The binder covers a largely nonpolar surface on a flavin reductase family protein from Micromonosporaceae. This surface runs from a helix near the target's amino terminus across the exposed face of several strands and their loops. The binder, a 64-residue miniprotein, meets it with a helix and a sheet of its own.

Target sequence: MTTHPTDLDNRRLREVLGEFATGVAVVAAESASGPVGMTVNSFTSVSLDPPMVLVCLANAASTTRAVTASGAFGISILGRDQRGICDTFAAKRPDKFAGVPCGATHRGAPLIDDALAHLDCRVHRVLPAGDHVVVIGTVEDATANGHGEPLTFFRGTLS

Starting binder sequence: SNMTSKELAEYLLSRKDLPKKEEKGEHARVFTFEIGGYEITVMIIEFDGKIFYQVIIEDIEEEN

Folding the sequences together gives this model.
């Protein structure tokens, strides 16, 4: 008896993908109608000098429009105890910031309180990439608290 | 895990049996896969003479 190779390959592929762990962050910006933000797991350093980072944002997201319109954004790298924040900013809903303690970047983009690290960014380039844009930002300020464990996304689960 | 975005991107692209859509732009090649309830986007991004890899995994059942 022979199983179809595609069925076995798809299951094995899901198992391999489940081994790819990512950190979790919130990208946030101000807009004309108030603060917006979204959870991301796609974030990387582009350069240390000058300091630059890269995030990929979906074209459809209101946060993407706010980042491009304002030219500024904040990145908050979430800690292990911030799963609720992750879920809030992953959801598609208005008023995500209600009840969420935040500071701000120098240009007013929200920074989630108690995150492991904060990046204060200005947009340098916006590169079209299919259903996403690649936003390259210059880092104007960065802080890390030096304590705590990262929130990670692994095997389809947060931990 | 120890797997980097570059390694995962290369693995997915080496799988010629996986259906994917490709879009080429001036600064990025973008590949989209649908696998087991996830949409996976692999980006190969060229900026300032360097290549960057990004892999985005999204749950199709919960659009964000």
């Amino acid at each position: 008896m022979t199983t179809h190779p595609t069925d076995l390959d798809n299951r094995r592929l899901r198992e391999v993908l489940g081994e790819f762990a990512t950190g979790v962050a919130v990208v946030a910006a101000e807009s004309a109608s108030g603060p917006v933000g979204m959870t991301v797991n796609s974030f990387t350093s582009v350069s240390l000098d000058p300091p630059m980072v890269l995030v990929c944002l979906a074209n459809a997201a209101s946060t993407t429009r706010a980042v491009t319109a304002s030219g500024a954004f904040g990145i908050s790298i979430l800690g292990r105890d911030q799963r609720g924040i992750c879920d809030t900013f992953a959801a598609k809903r208005p008023d995500k910031f209600a009840g969420v303690p935040c500071g701000a970047t120098h240009r007013g983009a929200p920074l989630i309180d108690d995150a492991l690290a904060h990046l204060d960014c200005r947009v340098h380039r916006v590169l079209p990439a299919g259903d996403h844009v690649v936003v390259i930002g210059t880092v104007e300020d960065a802080t890390a608290n030096g304590h705590g464990e990262p929130l990670t996304f692994f095997r389809g689960t947060l931990s | 895990s120890n797997m980097t975005s570059k390694e995962l991107a290369e693995y997915l692209l080496s799988r010629k049996d996986l259906p994917k859509k490709e879009e080429k732009g001036e600064h990025a090649r973008v590949f989209t896969f649908e696998i087991g309830g996830y949409e996976i986007t692999v980006m190969i991004i060229e900026f300032d003479g360097k290549i960057f890899y990004q892999v985005i995994i999204e749950d199709i059942e919960e659009e964000n």

At the start, the binder's helix lies against the target's Leu13, Val16, Leu17 and Phe20, while its sheet covers the target's Val46, Leu54, Cys56 and Val134. Each variant makes one or more swaps in the binder and is compared with the parent, the best design so far. Nothing here is measured: every structure and every outcome is a prediction.

The first variant puts glutamate in place of Gly25, in the binder's first strand, and is predicted to be advantageous. Glycine makes no lasting contact, whereas glutamate lies along the target's Pro128 and Ala129 and hydrogen bonds to the backbone of Gly130. The gain probably comes from reaching this unused edge of the site, though glutamate may also steady the strand. This variant becomes the parent.

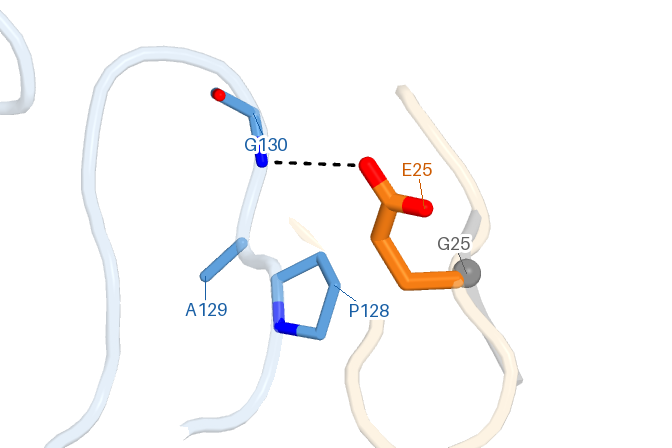
Glutamate in place of Gly25 beside Pro128, Ala129 and Gly130, with the old side chain gray, the new one orange and the target's residues blue. The close-ups each come from a single predicted structure, whose polar contacts are dashed; the text goes by what most predictions agree on, which may be fewer bonds.

Phenylalanine in place of Glu25 is predicted to be neutral. The ring gives up the hydrogen bond and the Pro128 contact but rests on the target's Ala129 and Gly130. Covering this edge may matter more than the particular chemistry used. Glu25 stays.

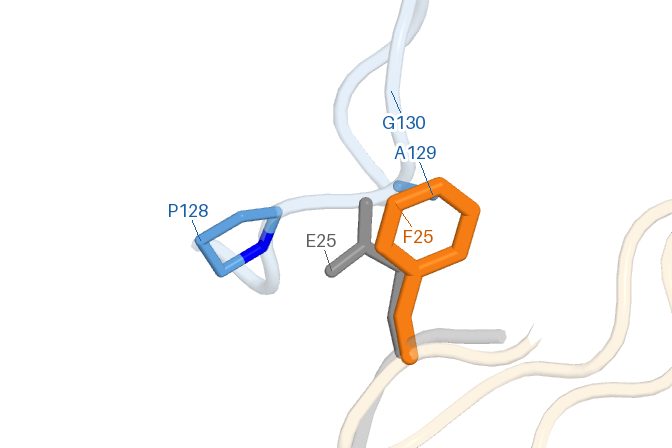
Phenylalanine in place of Glu25, near the target's Pro128, Ala129 and Gly130.

With tyrosine in place of each of Asn2, Met43 and Gln54, the prediction is severely damaging, and no reliable complex emerges. In the parent, Asn2 is peripheral, but Met43 and Gln54 both sit over the target's Cys56, and Gln54 hydrogen bonds to its Ser42. Two bulky rings might crowd that area, although no one swap can be blamed.

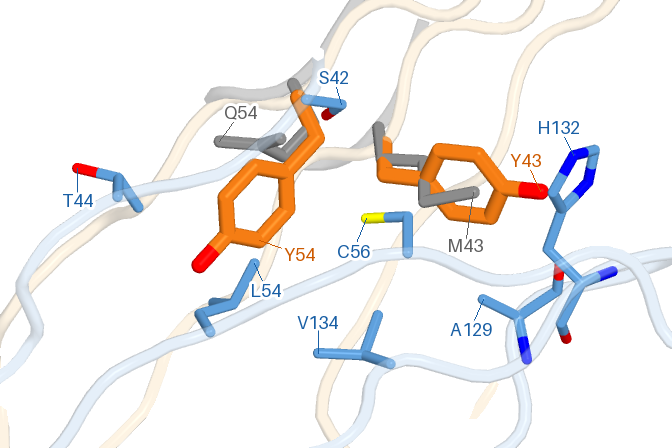
Tyrosine in place of Met43 and Gln54, overlaid on the parent's pose near the target's Ser42, Leu54, Cys56 and His132.

Aspartate in place of Glu23 is predicted to make no real difference. Glutamate grazes the target's Gly130 and Asp131; the shorter acid settles against Gly130, and the binder's Thr41 picks up the target's His132. These adjustments at the rim leave the charge unchanged, and the parent stands.

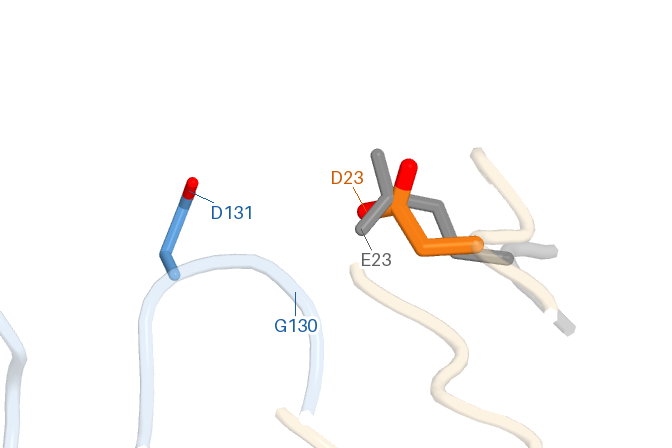
Aspartate in place of Glu23, beside the target's Gly130 and Asp131.

Leucine in place of Phe52, in the binder's fourth strand, is predicted to be damaging. The ring spans the target's Val46 and Leu54, while leucine reaches only Val46. Both side chains are hydrophobic, so the loss likely reflects poorer coverage.

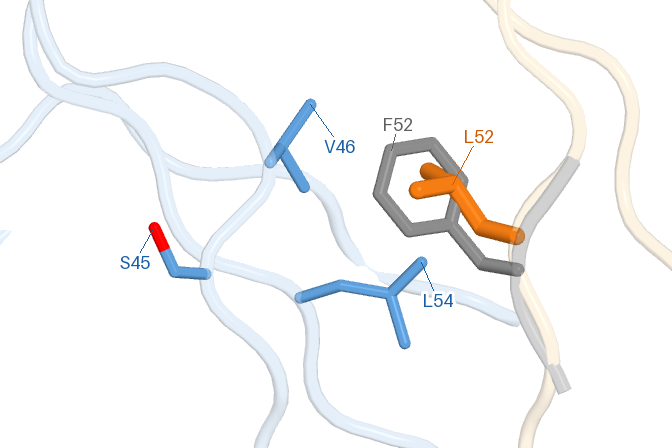
Leucine in place of Phe52, with the target's Ser45, Val46 and Leu54.

For phenylalanine in place of Met43, in the third strand, the prediction is advantageous. The ring touches the same target residues as methionine: Cys56, Ala129 and His132. Elsewhere, the binder's Arg15 forms a salt bridge with the target's Asp9 and its Gln54 hydrogen bonds to the target's Thr44, while its Ile56 leaves His132. A rigid, flat side chain plausibly fills this spot better than a flexible one. The parent now carries Glu25 and Phe43.

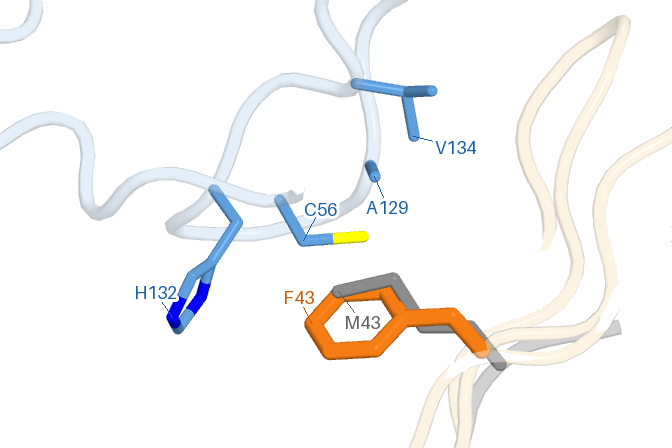
Phenylalanine in place of Met43, among the target's Cys56, Ala129, His132 and Val134.

Aspartate in place of Thr4, just before the binder's helix, is predicted to be tolerated. Either residue only brushes the target's Phe20. The binder's Met3 gains a backbone hydrogen bond with the target's Glu19 while its Arg15 loses the salt bridge, perhaps an even trade. The swap is not kept.

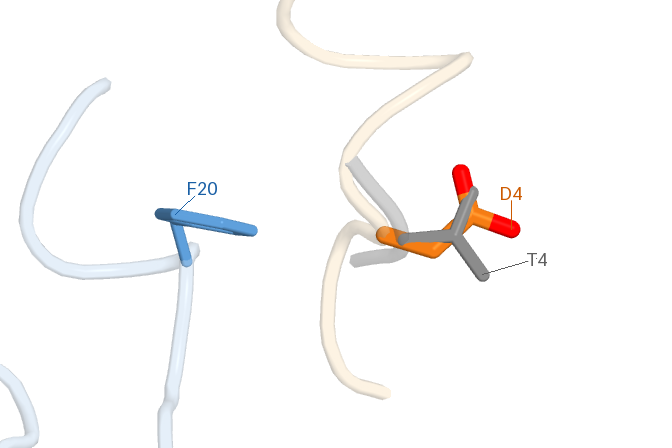
Aspartate in place of Thr4, near the target's Phe20.

Isoleucine in place of Phe43, proline in place of Glu46 and arginine in place of Phe47 are together predicted to be very damaging, leaving the binder's placement uncertain. Glu46 hardly meets the target, but proline removes a backbone hydrogen bond donor from the strand. The other swaps remove the ring over the target's Cys56 and put a charge where Phe47 meets its Met52, His124, Arg125 and Ile136. Any of these could contribute.

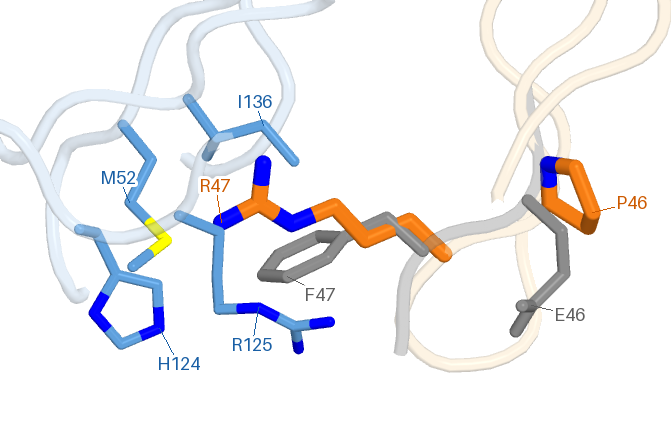
Proline in place of Glu46 and arginine in place of Phe47, overlaid on the parent's pose near the target's Met52, His124, Arg125 and Ile136.

Glycine in place of Glu25 is predicted to be damaging. The contacts with the target's Pro128 and Ala129 disappear, along with the hydrogen bond to Gly130. A side chain here thus appears useful even with Phe43 present.

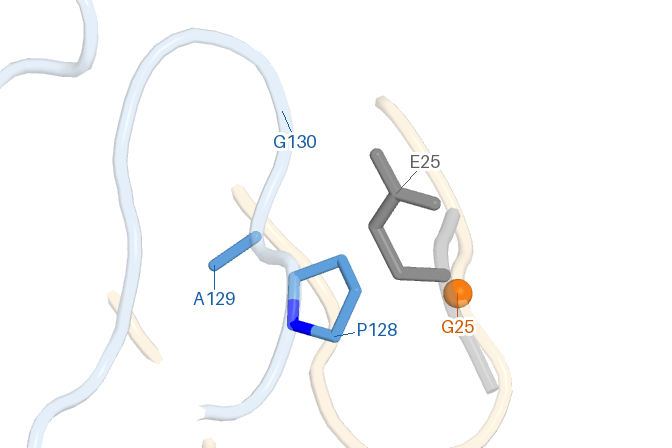
Glycine in place of Glu25, beside the target's Pro128, Ala129 and Gly130.

The next variant has tyrosine in place of Glu23 and methionine in place of both Ala28 and Ile45, and is predicted to be heavily damaging. No dependable pose is found. The first two positions only skim the target's stretch from Pro128 to Asp131, whereas Ile45 sits on its Leu54 and Val134. Added bulk or a disturbed fit may be responsible, but the effects cannot be separated.

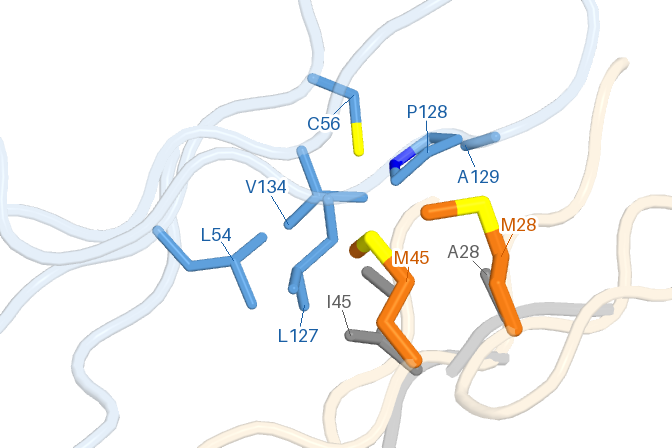
Methionine in place of Ala28 and Ile45, overlaid on the parent's pose near the target's Leu54, Pro128, Ala129 and Val134.

Phenylalanine in place of Ile35, in the second strand, is predicted to be tolerated. It keeps the contact with the target's Leu13 and extends to Asn10, while the binder's Met3 meets the target's Val16. There seems to be room for a ring, but the extra contact brings no clear benefit, and Ile35 remains.

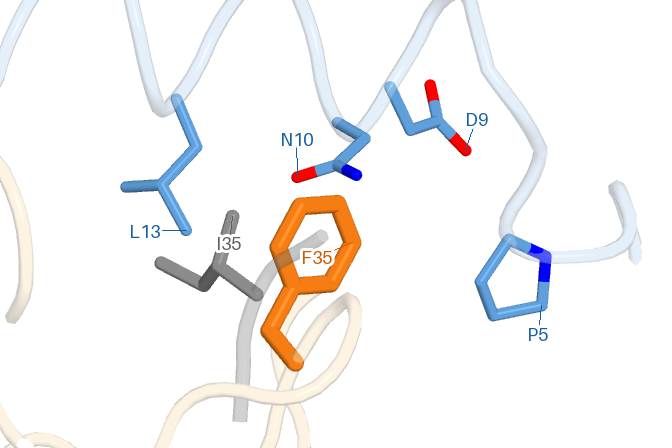
Phenylalanine in place of Ile35, with the target's Pro5, Asp9, Asn10 and Leu13.

A variant with lysine in place of Asn2, histidine in place of Phe43 and tyrosine in place of Gln54 is predicted to be strongly damaging, with no trustworthy docking. Asn2 makes only glancing contact. Histidine brings polarity to the spot over the target's Cys56, and tyrosine replaces an amide that hydrogen bonds to its Ser42 and Thr44. Both are suspects, though neither is isolated.

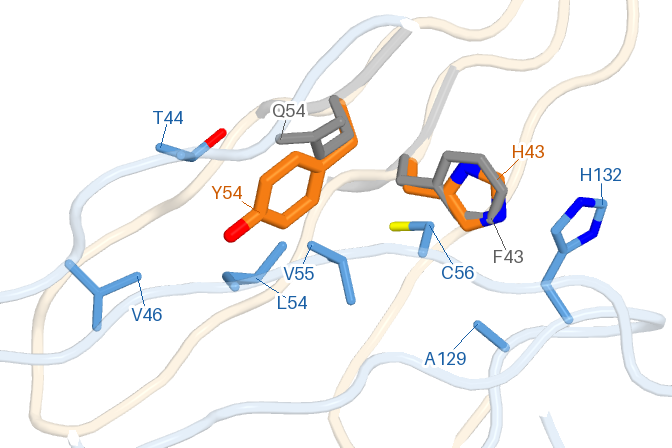
Histidine in place of Phe43 and tyrosine in place of Gln54, overlaid on the parent's pose near the target's Thr44, Leu54, Cys56 and His132.

Tyrosine in place of Phe43, on its own, is predicted to be severely damaging. One added hydroxyl is enough to leave the complex without a credible pose. The space among the target's Cys56, Ala129 and His132 probably lacks either room or a hydrogen bond partner for it. This could also account for the earlier triple tyrosine result.

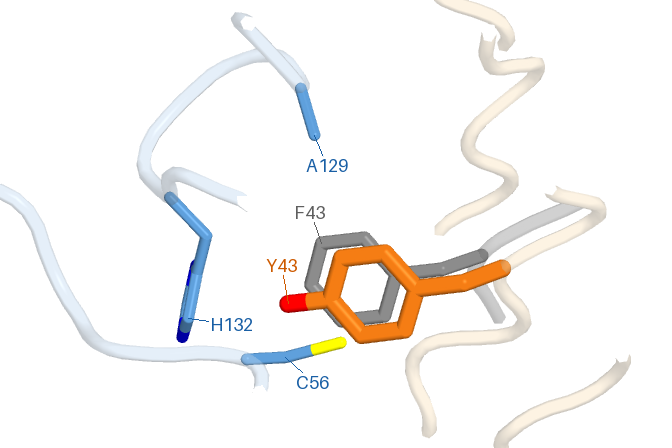
Tyrosine in place of Phe43, with the target's Cys56, Ala129 and His132.

With asparagine in place of Asp17, in a binder loop, the predicted effect is neutral. The swap removes a negative charge near the target's Asp9, and the binder's Lys21 gains a salt bridge with the target's Asp131. Neither yields a net gain, perhaps because water screens exposed charges. The parent is unchanged.

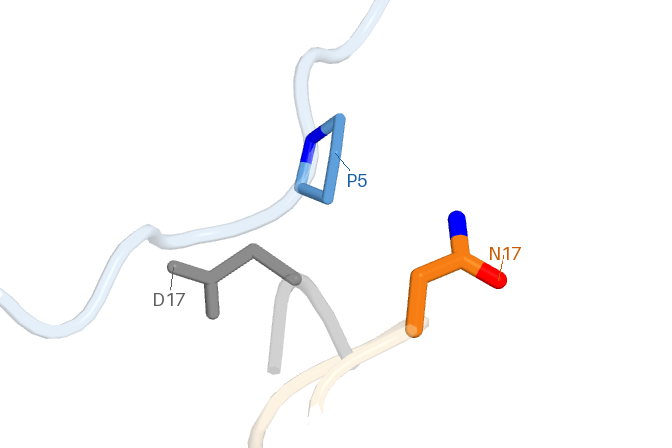
Asparagine in place of Asp17, near the target's Pro5, with the old binder overlaid on the new pose.

Threonine in place of Ile45 is predicted to be very damaging, and the binder no longer finds a convincing position. Threonine keeps the branched shape that suits a strand, but it is smaller and polar. It likely leaves the target's Leu54 and Val134 poorly covered while burying a hydroxyl against them.

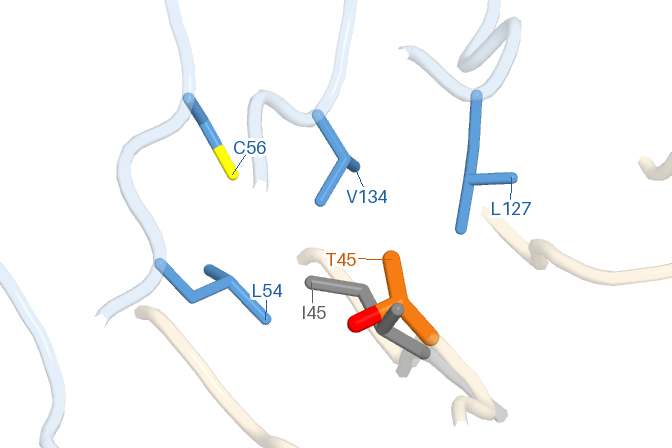
Threonine in place of Ile45, overlaid on the parent's pose near the target's Leu54, Cys56, Leu127 and Val134.

Glutamine in place of Ser5, arginine in place of Glu25 and histidine in place of Phe43 give a strongly damaging prediction, with the pose unresolved. In the parent, Ser5 grazes the target's Phe20 and Glu25 lies along its Pro128 and Ala129. Histidine over Cys56 is a plausible cause, given the result with tyrosine there, but the other swaps may share responsibility.

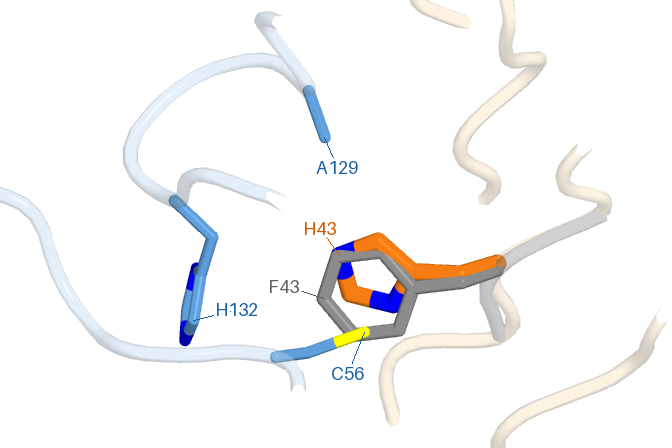
Histidine in place of Phe43, overlaid on the parent's pose near the target's Cys56, Ala129 and His132.

Serine in place of Gln54 is predicted to be tolerated. Glutamine hydrogen bonds to the target's Ser42 and Thr44 and lies against its Leu54 and Cys56, whereas serine makes only faint contact. Those bonds may do little more than repay the cost of shedding water. Gln54 is retained.

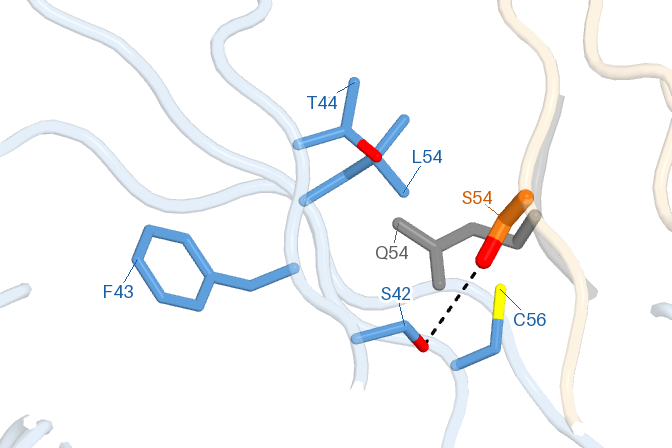
Serine in place of Gln54, with the target's Ser42, Phe43, Thr44, Leu54 and Cys56.

Alanine in place of Ser5, lysine in place of Arg29 and alanine in place of Gly36 are jointly predicted to be advantageous. Ala5 sits against the target's Phe20, which serine only brushed. Ala36 keeps glycine's backbone hydrogen bond to the target's Arg14 and adds contact with Asn10 and Arg14. Position 29 has no lasting target contact either way, and Gln54 loses its bond to the target's Ser42. Small nonpolar groups may be filling gaps, but the credit belongs to the set, and all three swaps enter the parent.

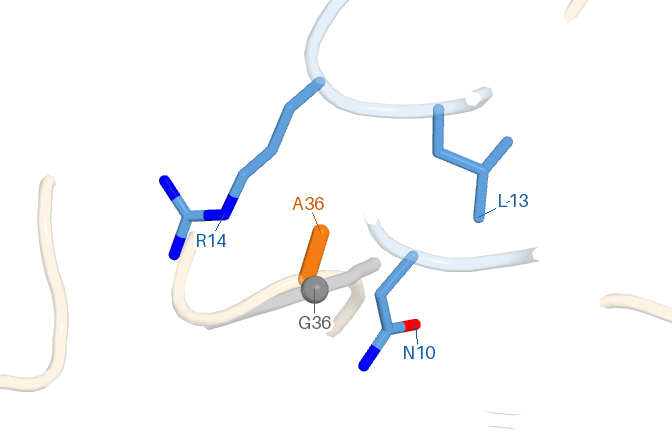
Alanine in place of Gly36, beside the target's Asn10, Leu13 and Arg14.

Combining glutamine in place of Glu25, valine in place of Phe47 and asparagine in place of Tyr53 is predicted to be heavily damaging, and yields no well-defined complex. Valine probably cannot cover the target's Val46, Met52, His124 and Ile136 as Phe47 does. Glutamine resembles the glutamate beside the target's Gly130, and Tyr53, which scarcely reaches its Thr44, might support the binder's own fold. The cause remains open.

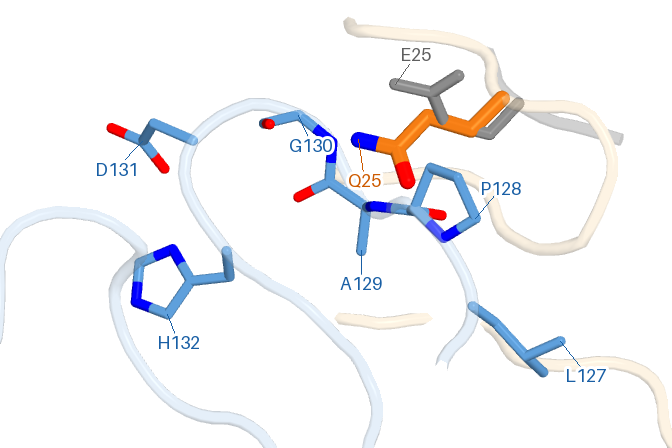
Glutamine in place of Glu25, overlaid on the parent's pose near the target's Pro128, Ala129 and Gly130.

The best design overall carries Ala5, Glu25, Lys29, Ala36 and Phe43. It is predicted to be far better than the starting binder, with a confidently modelled interface.

Final binder sequence: SNMTAKELAEYLLSRKDLPKKEEKEEHAKVFTFEIAGYEITVFIIEFDGKIFYQVIIEDIEEEN

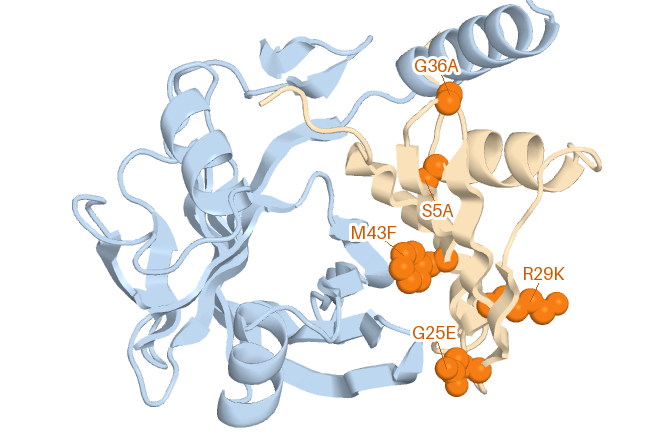
The whole final complex, with the target pale blue, the binder pale orange and the side chains that differ from the start as orange spheres.

For this target, the predictions favor a well-fitted nonpolar sheet face. That means phenylalanine at binder position 43 against the target's Cys56, Ala129 and His132, isoleucine at 45 over Leu54 and Val134, and phenylalanine at 52 across Val46 and Leu54. The binder's Phe47 covers the neighboring Met52 and Ile136, though it is never changed alone. At the edge, position 25 does better with glutamate or phenylalanine along the target's Ala129 than with glycine.

Against the target's helix and Phe20, the modelled interface uses the binder's Leu8, Tyr11, Ile35, Tyr38 and Ile40, with alanines at 5 and 36 favored as part of a group. The swaps at binder positions 4, 17, 23 and 35, and serine at 54, change little. The predictions argue most strongly against a hydroxyl at 43 or 45, and also against a smaller side chain at 52 or none at 25.